Client: The target is an acyl dehydratase from Actinomycetes.

Target sequence: MPTDTHVVVCDDLDALRGLNCSELPSSDWWLIDQDVIDLFAHATGDHQWIHVDTERAAASAFGTTIAHGYLSLSLVGPLLASVLTVQNCSQVLNYGLEKVRFPAPLASGTRVRLQSRIAAVTEVPGGVSVTVHATLQAEGQNKPVCVAEAVYRYLS

Starting minibinder: SERYRVTATFNRETRTLYVRIRGEDGSPLPRPLSEREIIALIAAARRAMLAELRRRADSPDTIVTVTFIAEVADD

Structure prediction before any mutation:
């Protein structure tokens, strides 16, 4: 599948403040295959058959293995980083989440991409707090596999 | 090394740089870029844009665009 990489580059935190209430470009498509799902299962110890047993999952109502809901959520950070870079920033902290939903399962072998917007940029000690409204879309379906309100802190 | 066509677009008013990366021939990429590749290509885009902004220091244009070929070393 052809891909088209777009990145917004902020030279500093002031430029990031200027992106308040802005939509970011969509991320590139990432393939989430069984190898990725198995790695997440191994790291977390969550080996439920719906994630890792390809034969049993193929016989199930899902028709294939599916990713952990939290695997889908975990992709928001790196996908956001693929479309937004902030220079002259000492660190980016994954501060928290406000609301998360998983409207549809993510089947193994599916490409996903992030659509996101910066919903708020507020001042905090040492930098800014950025609230991102993120939607993880699966190729070829209307229902997203994850919808999250994620909070990141960008520190100077 | 792999070669990419990079388009950098700078908005003077918002001071925001937008970077688009495609294959050398202008076609979509055959695979996603790694983090290392993205970092290198952003650095190249920033250097090219700084040079272009110096060449256009007297220009009133809000939007400045430069397209160039960048090379990223193999692993």
């Amino acid at each position: 599948m052809p891909t088209d990489t777009h990145v917004v580059v902020c030279d500093d935190l002031d430029a990031l403040r200027g992106l308040n209430c802005s939509e970011l470009p969509s991320s590139d498509w990432w393939l989430i295959d069984q190898d990725v799902i198995d790695l997440f299962a191994h790291a977390t110890g969550d080996h439920q058959w719906i994630h890792v047993d390809t034969e049993r999952a193929a016989a199930s109502a899902f028709g294939t293995t599916i990713a952990h809901g939290y695997l889908s959520l975990s992709l928001v950070g790196p996908l956001l980083a693929s479309v937004l870079t902030v220079q002259n920033c000492s660190q980016v902290l994954n501060y928290g989440l406000e609301k998360v939903r998983f409207p549809a399962p993510l089947a193994s072998g599916t490409r996903v991409r992030l659509q996101s917007r910066i919903a708020a940029v507020t001042e905090v000690p040492g930098g800014v707090s950025v609230t991102v409204h993120a939607t993880l879309q699966a190729e070829g379906q209307n229902k997203p596999v994850c919808v999250a309100e994620a909070v990141y802190r960008y520190l100077s | 090394s792999e070669r990419y066509r990079v388009t950098a677009t700078f908005n003077r008013e918002t001071r925001t740089l937008y970077v688009r990366i495609r294959g050398e021939d202008g076609s979509p990429l055959p695979r996603p870029l790694s983090e290392r590749e993205i970092i290198a290509l952003i650095a190249a885009a920033r250097r090219a844009m700084l040079a272009e902004l110096r060449r256009r220091a007297d220009s009133p244009d809000t939007i400045v665009t430069v397209t160039f070929i960048a090379e990223v070393a193999d692993d």

Consultant: All structures and all shifts in binding discussed here are computed, with no measurement to confirm them.

Client: What do the binder mutations I21->Y and R31->Y do?

Consultant: This variant scores far below the start, which remains our template, the design each step builds on. Binder I21, in the second strand, makes a backbone hydrogen bond with target T5 and rests against it, while loop residue R31 only grazes target T3. With both tyrosines, no reliable binding arrangement is predicted. A ring at 21 may crowd the paired strands, but neither mutation is tested alone.

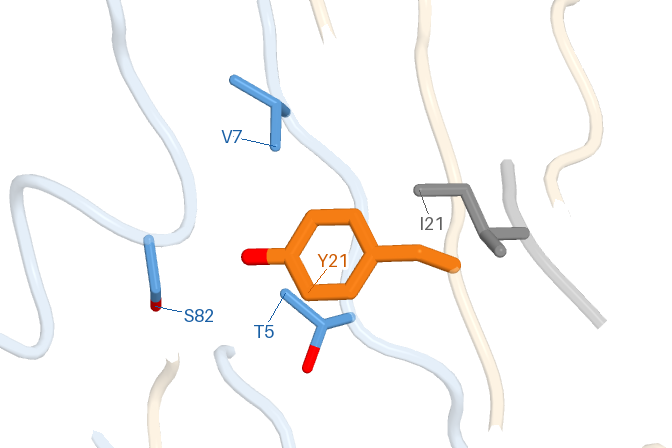
I21->Y near target T5, V7 and S82, with the old side chain gray, the new one orange and target residues blue. Each close-up shows one of several predicted models, with close polar atoms joined by dashes; the text counts only contacts that most of the models share.

Client: How about P32->E with R46->K?

Consultant: The pair is predicted to be harmless, without a gain, so the template stays. In the binder's loop, E32 trades proline's faint contacts for packing and a hydrogen bond with target W30. In its first helix, K46 preserves the positive charge and the salt bridge to target D11.

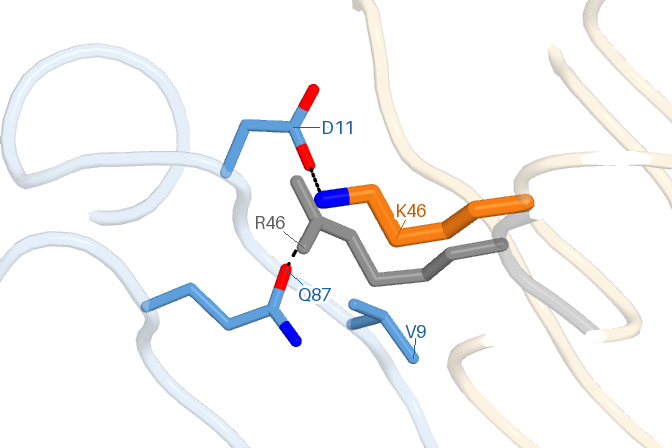
R46->K beside target V9, D11 and Q87.

Client: And T16->V, in the second strand?

Consultant: That is expected to be a much stronger binder, and it becomes the template. Threonine only brushes target V8, V9 and L19, whereas valine settles against L19. Replacing a hydroxyl with a methyl keeps the shape and probably suits this nonpolar patch.

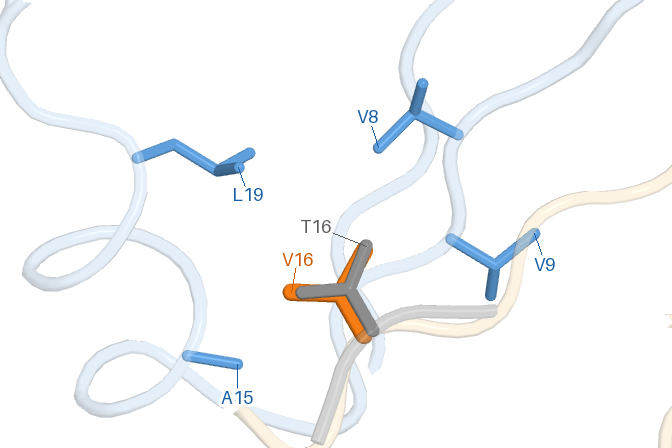
T16->V among target V8, V9, A15 and L19.

Client: What happens with Y18->V, I42->W and R46->Y?

Consultant: Together they are predicted to be very harmful, and are dropped. In the template, Y18 lies against target V8, I42 against target V7, V9 and T85, and R46 pairs with target D11. The variant has no dependable modelled complex. Tryptophan may be too bulky, though the lost ring at 18 or charge at 46 could also matter.

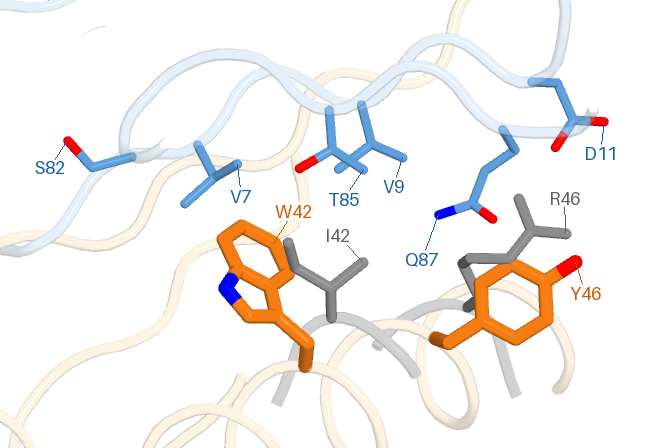
I42->W and R46->Y, laid onto the earlier design's pose, near target V7, V9, D11 and Q87.

Client: What about V16->I, I21->S and R46->Y?

Consultant: This step scores far below the template. Binder I16 still touches target L19. Serine at 21 keeps the backbone bond to target T5 but loses the packing, and tyrosine at 46 exchanges the salt bridge to target D11 for a hydrogen bond. Either loss could contribute.

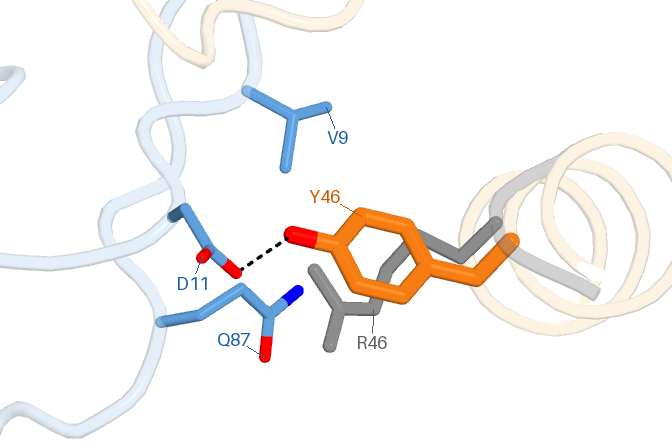
R46->Y beside target V9, D11 and Q87.

Client: And R15->A with I42->W?

Consultant: It is a far poorer predicted binder, so the template holds. Alanine cannot form the salt bridge that binder R15, in the second strand, makes with target D12. Again a design carrying W42 cannot be placed reliably, which casts suspicion on that large ring without isolating it.

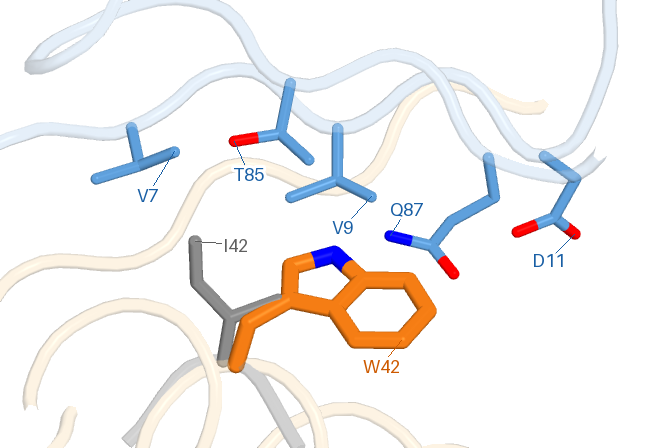
I42->W near target V7, V9, D11, T85 and Q87.

Client: What does V16->L do alone?

Consultant: It scores level with the template, so valine stays. Leucine keeps the contact with target L19 and reaches target A15, while binder I42 loses touch with target T85. The patch seems to accept either aliphatic side chain.

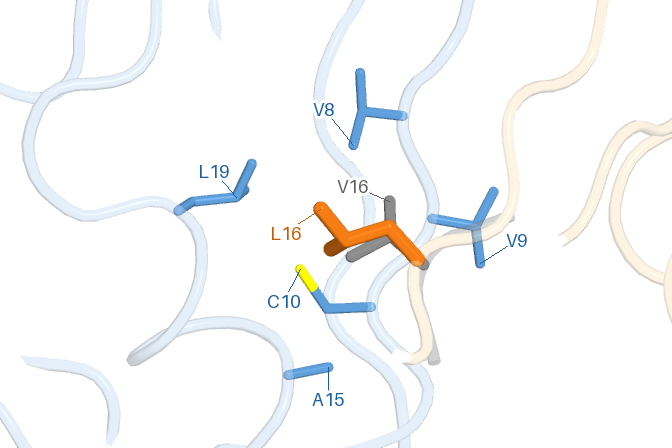
V16->L among target V8, V9, C10, A15 and L19.

Client: How do L29->D and I42->V fare?

Consultant: The combination is predicted to be helpful and becomes the template. Binder D29, in the loop, has no lasting contact, and the smaller V42 keeps target V7 and V9 while releasing T85. Elsewhere, binder Y4 and G23 engage target T3 and binder P30 meets target M1, although I21's packing and R22's salt bridge to target D4 disappear. The binder may settle differently, but neither mutation can take sole credit.

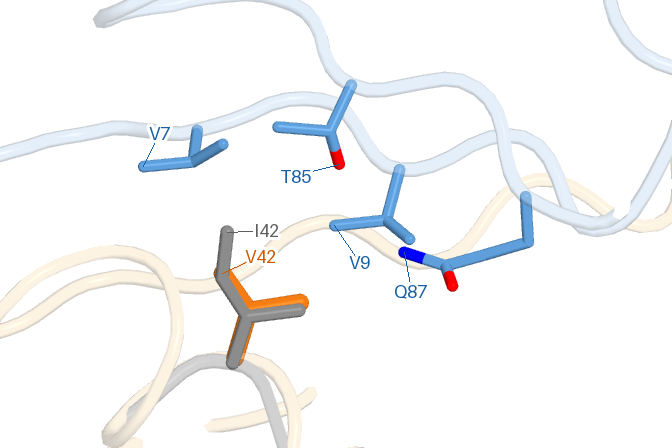
I42->V facing target V7, V9, T85 and Q87.

Client: What about Y4->L, R31->K and L33->Y?

Consultant: This is expected to be a weaker binder and is set aside. Leucine at 4, in the first strand, loses tyrosine's contact with target T3, which position 31 still only skims. Binder Y33 hydrogen-bonds to that threonine, but binder I38 parts from target S82. The lost packing may outweigh the new bond.

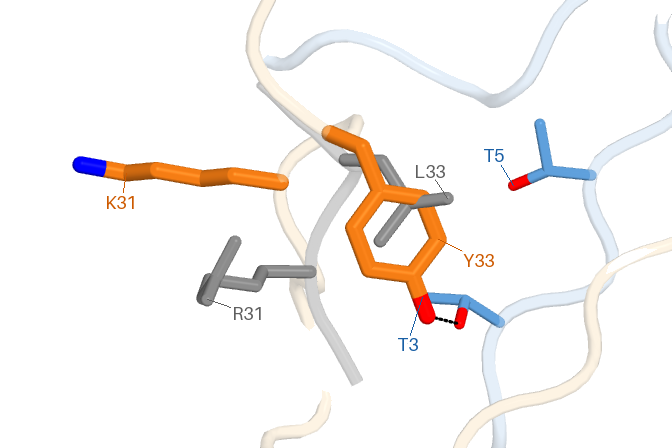
L33->Y and R31->K near target T3 and T5.

Client: And F10->Y, D29->L and I38->R?

Consultant: That scores above the template, and all three carry forward. Tyrosine's added hydroxyl offers a hydrogen bond to target D11, where phenylalanine had no stable contact. The restored L29 bonds through its backbone to target T3. In the binder's helix, R38 touches target V7 as well as S82, plausibly using its long carbon stem. Binder I21 also regains its packing, while Y4 and G23 let go of target T3. The individual contributions are unresolved.

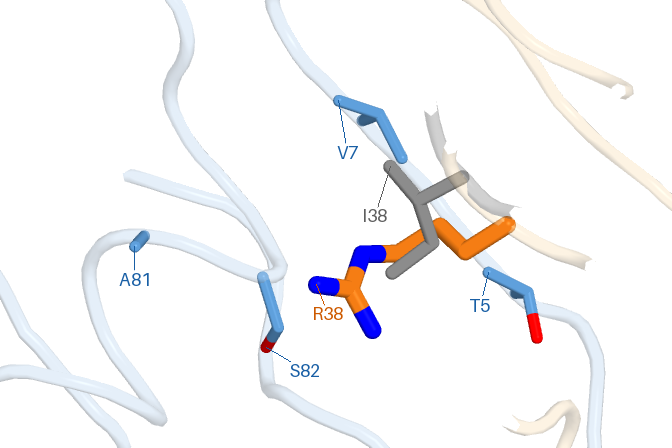
I38->R near target T5, V7, A81 and S82.

Client: What does V42->M do?

Consultant: It is predicted to be harmful, so valine remains. Methionine still meets target V7, but binder V16, R20 and R38 lose their packing against target L19, D4 and V7, respectively. The longer side chain may nudge the partners out of alignment.

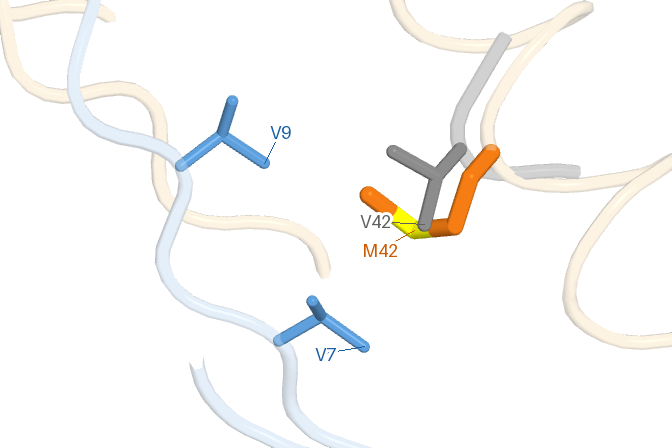
V42->M facing target V7 and V9.

Client: How about R22->N with R46->L?

Consultant: They score about even with the template and are not adopted. Binder N22 still touches target D4, and binder R20 takes over the salt bridge, perhaps compensating. Leucine at 46 gives up a hydrogen bond to target Q87 for nonpolar contact with target V9.

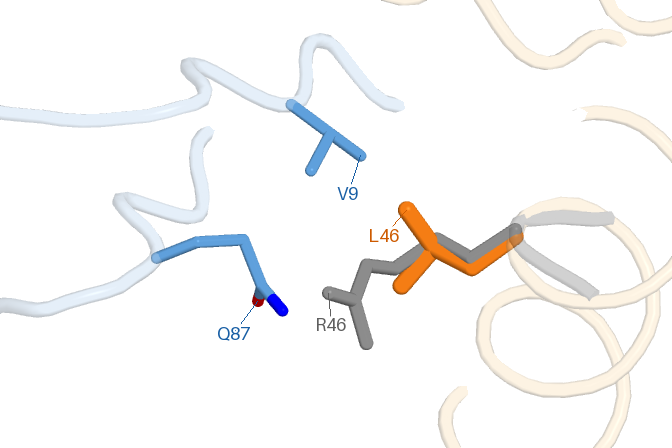
R46->L beside target V9 and Q87.

Client: And L29->A?

Consultant: It is predicted to be harmless, leaving the template unchanged. Alanine keeps the hydrogen bond to target T3. That bond joins two backbones, which probably explains why the leucine side chain is dispensable.

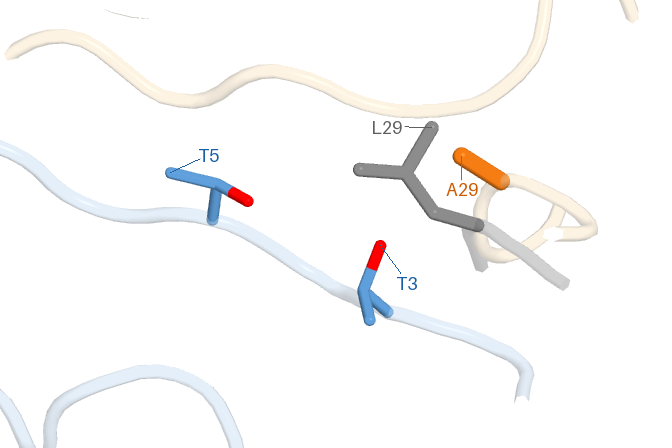
L29->A near target T3 and T5.

Client: What comes of P30->D, L50->R and V66->T?

Consultant: The result is neither a better nor a poorer predicted binder, and the template stands. Binder P30 has only a glancing contact with target M1, and aspartate makes no steady one. Positions 50, in the helix, and 66, in the third strand, stay off the interface.

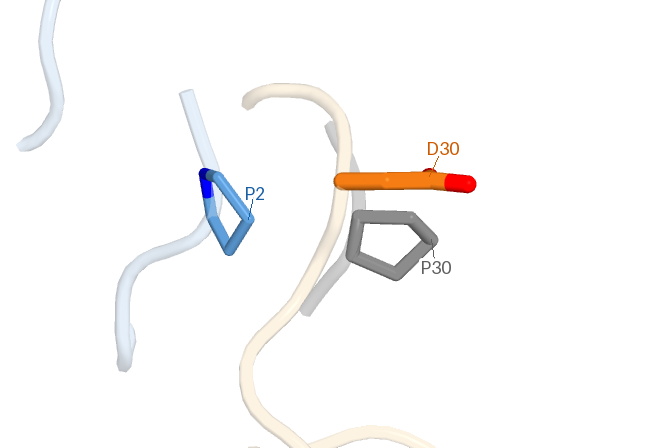
P30->D near target P2.

Client: What about P28->E and P30->E, both in the loop?

Consultant: This step scores much like the template, which keeps its prolines. Binder E28 retains the packing against target P2 and T3, and its nearness to the similarly negative target D4 shows no clear net cost. Position 30 still hardly reaches target M1.

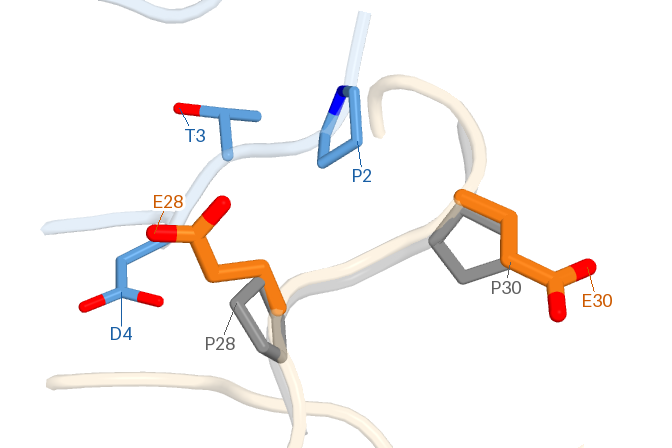
P28->E and P30->E near target P2, T3 and D4.

Client: And V16->I with R46->F?

Consultant: That is a poorer predicted binder and is not kept. Isoleucine maintains contact with target L19, but phenylalanine loses arginine's hydrogen bond and most of its contact with target Q87. That points toward the ring, although I16 is never tested alone.

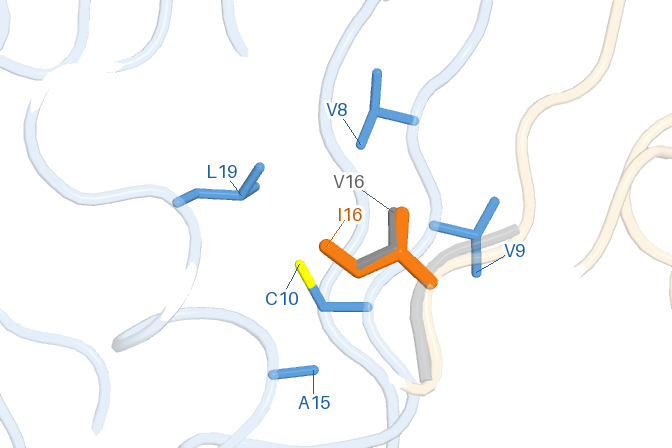
V16->I among target V8, V9, C10, A15 and L19.

Client: How do P30->M and V42->Y fare?

Consultant: They score far below the template and are dropped. Binder M30 has no stable contact. Tyrosine touches target V9 and T85 in addition to V7, yet binder Y10 and R15 lose contacts with target D11, even as R20 and R46 gain salt bridges. Bulk at 42 again appears to disturb the fit elsewhere.

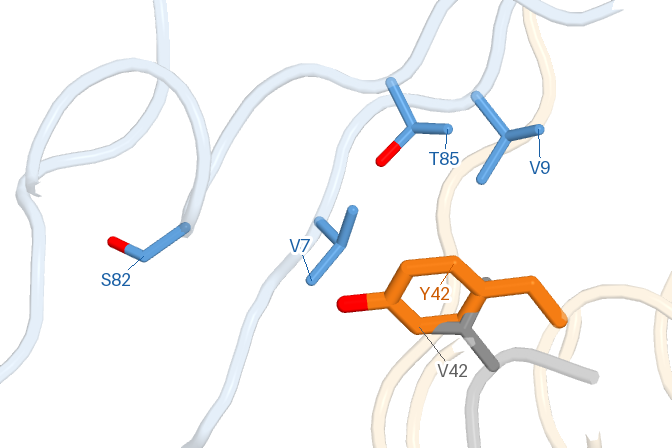
V42->Y facing target V7, V9, S82 and T85.

Client: What does R46->M do?

Consultant: It is predicted to be harmless but no improvement, so arginine stays. Methionine lies against target Q87 without the hydrogen bond, suggesting that neither that bond nor the charge is essential.

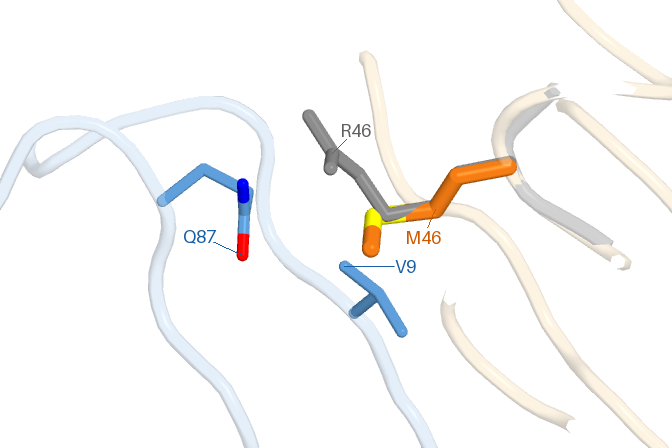
R46->M beside target V9 and Q87.

Client: Which design comes out best overall?

Consultant: The template carrying F10->Y, T16->V, I38->R and I42->V, with leucine back at 29. It is expected to be a much stronger binder than the start, and its interface is modelled with confidence.

Its sequence: SERYRVTATYNRETRVLYVRIRGEDGSPLPRPLSERERIALVAAARRAMLAELRRRADSPDTIVTVTFIAEVADD

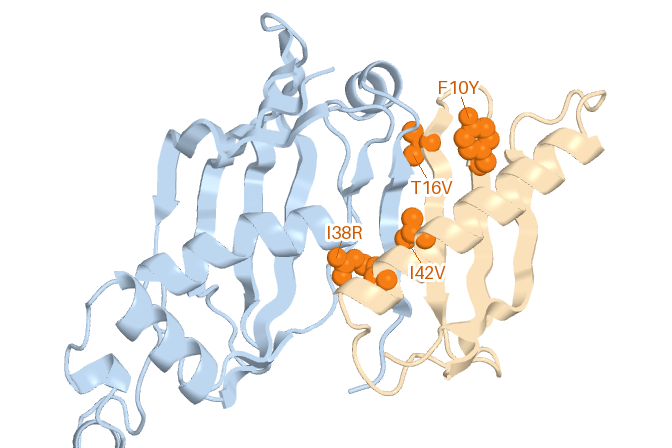
The final complex, with the target pale blue, the binder pale orange and side chains that differ from the start as orange spheres.

Client: So what does this target want from a binder?

Consultant: The predictions favor a strand whose backbone, at binder positions 15, 17, 19 and 21, pairs with target D11, V9, V7 and T5, extended by the backbone of 29 against target T3. The clearest side-chain preference is valine or leucine over threonine at 16, facing target L19. They also favor a compact valine at 42 against target V7. Binder Y10 and R38 belong to the best design, though their support comes only as a group.

Position 46 tolerates flexible side chains, charged or not, and loop positions 28 to 30 accept varied residues. Avoid methionine at 42, and probably aromatic rings there too. Be wary of rings at 46 and of replacing binder R15, Y18 or I21, remembering that those cautions rest on combined mutations.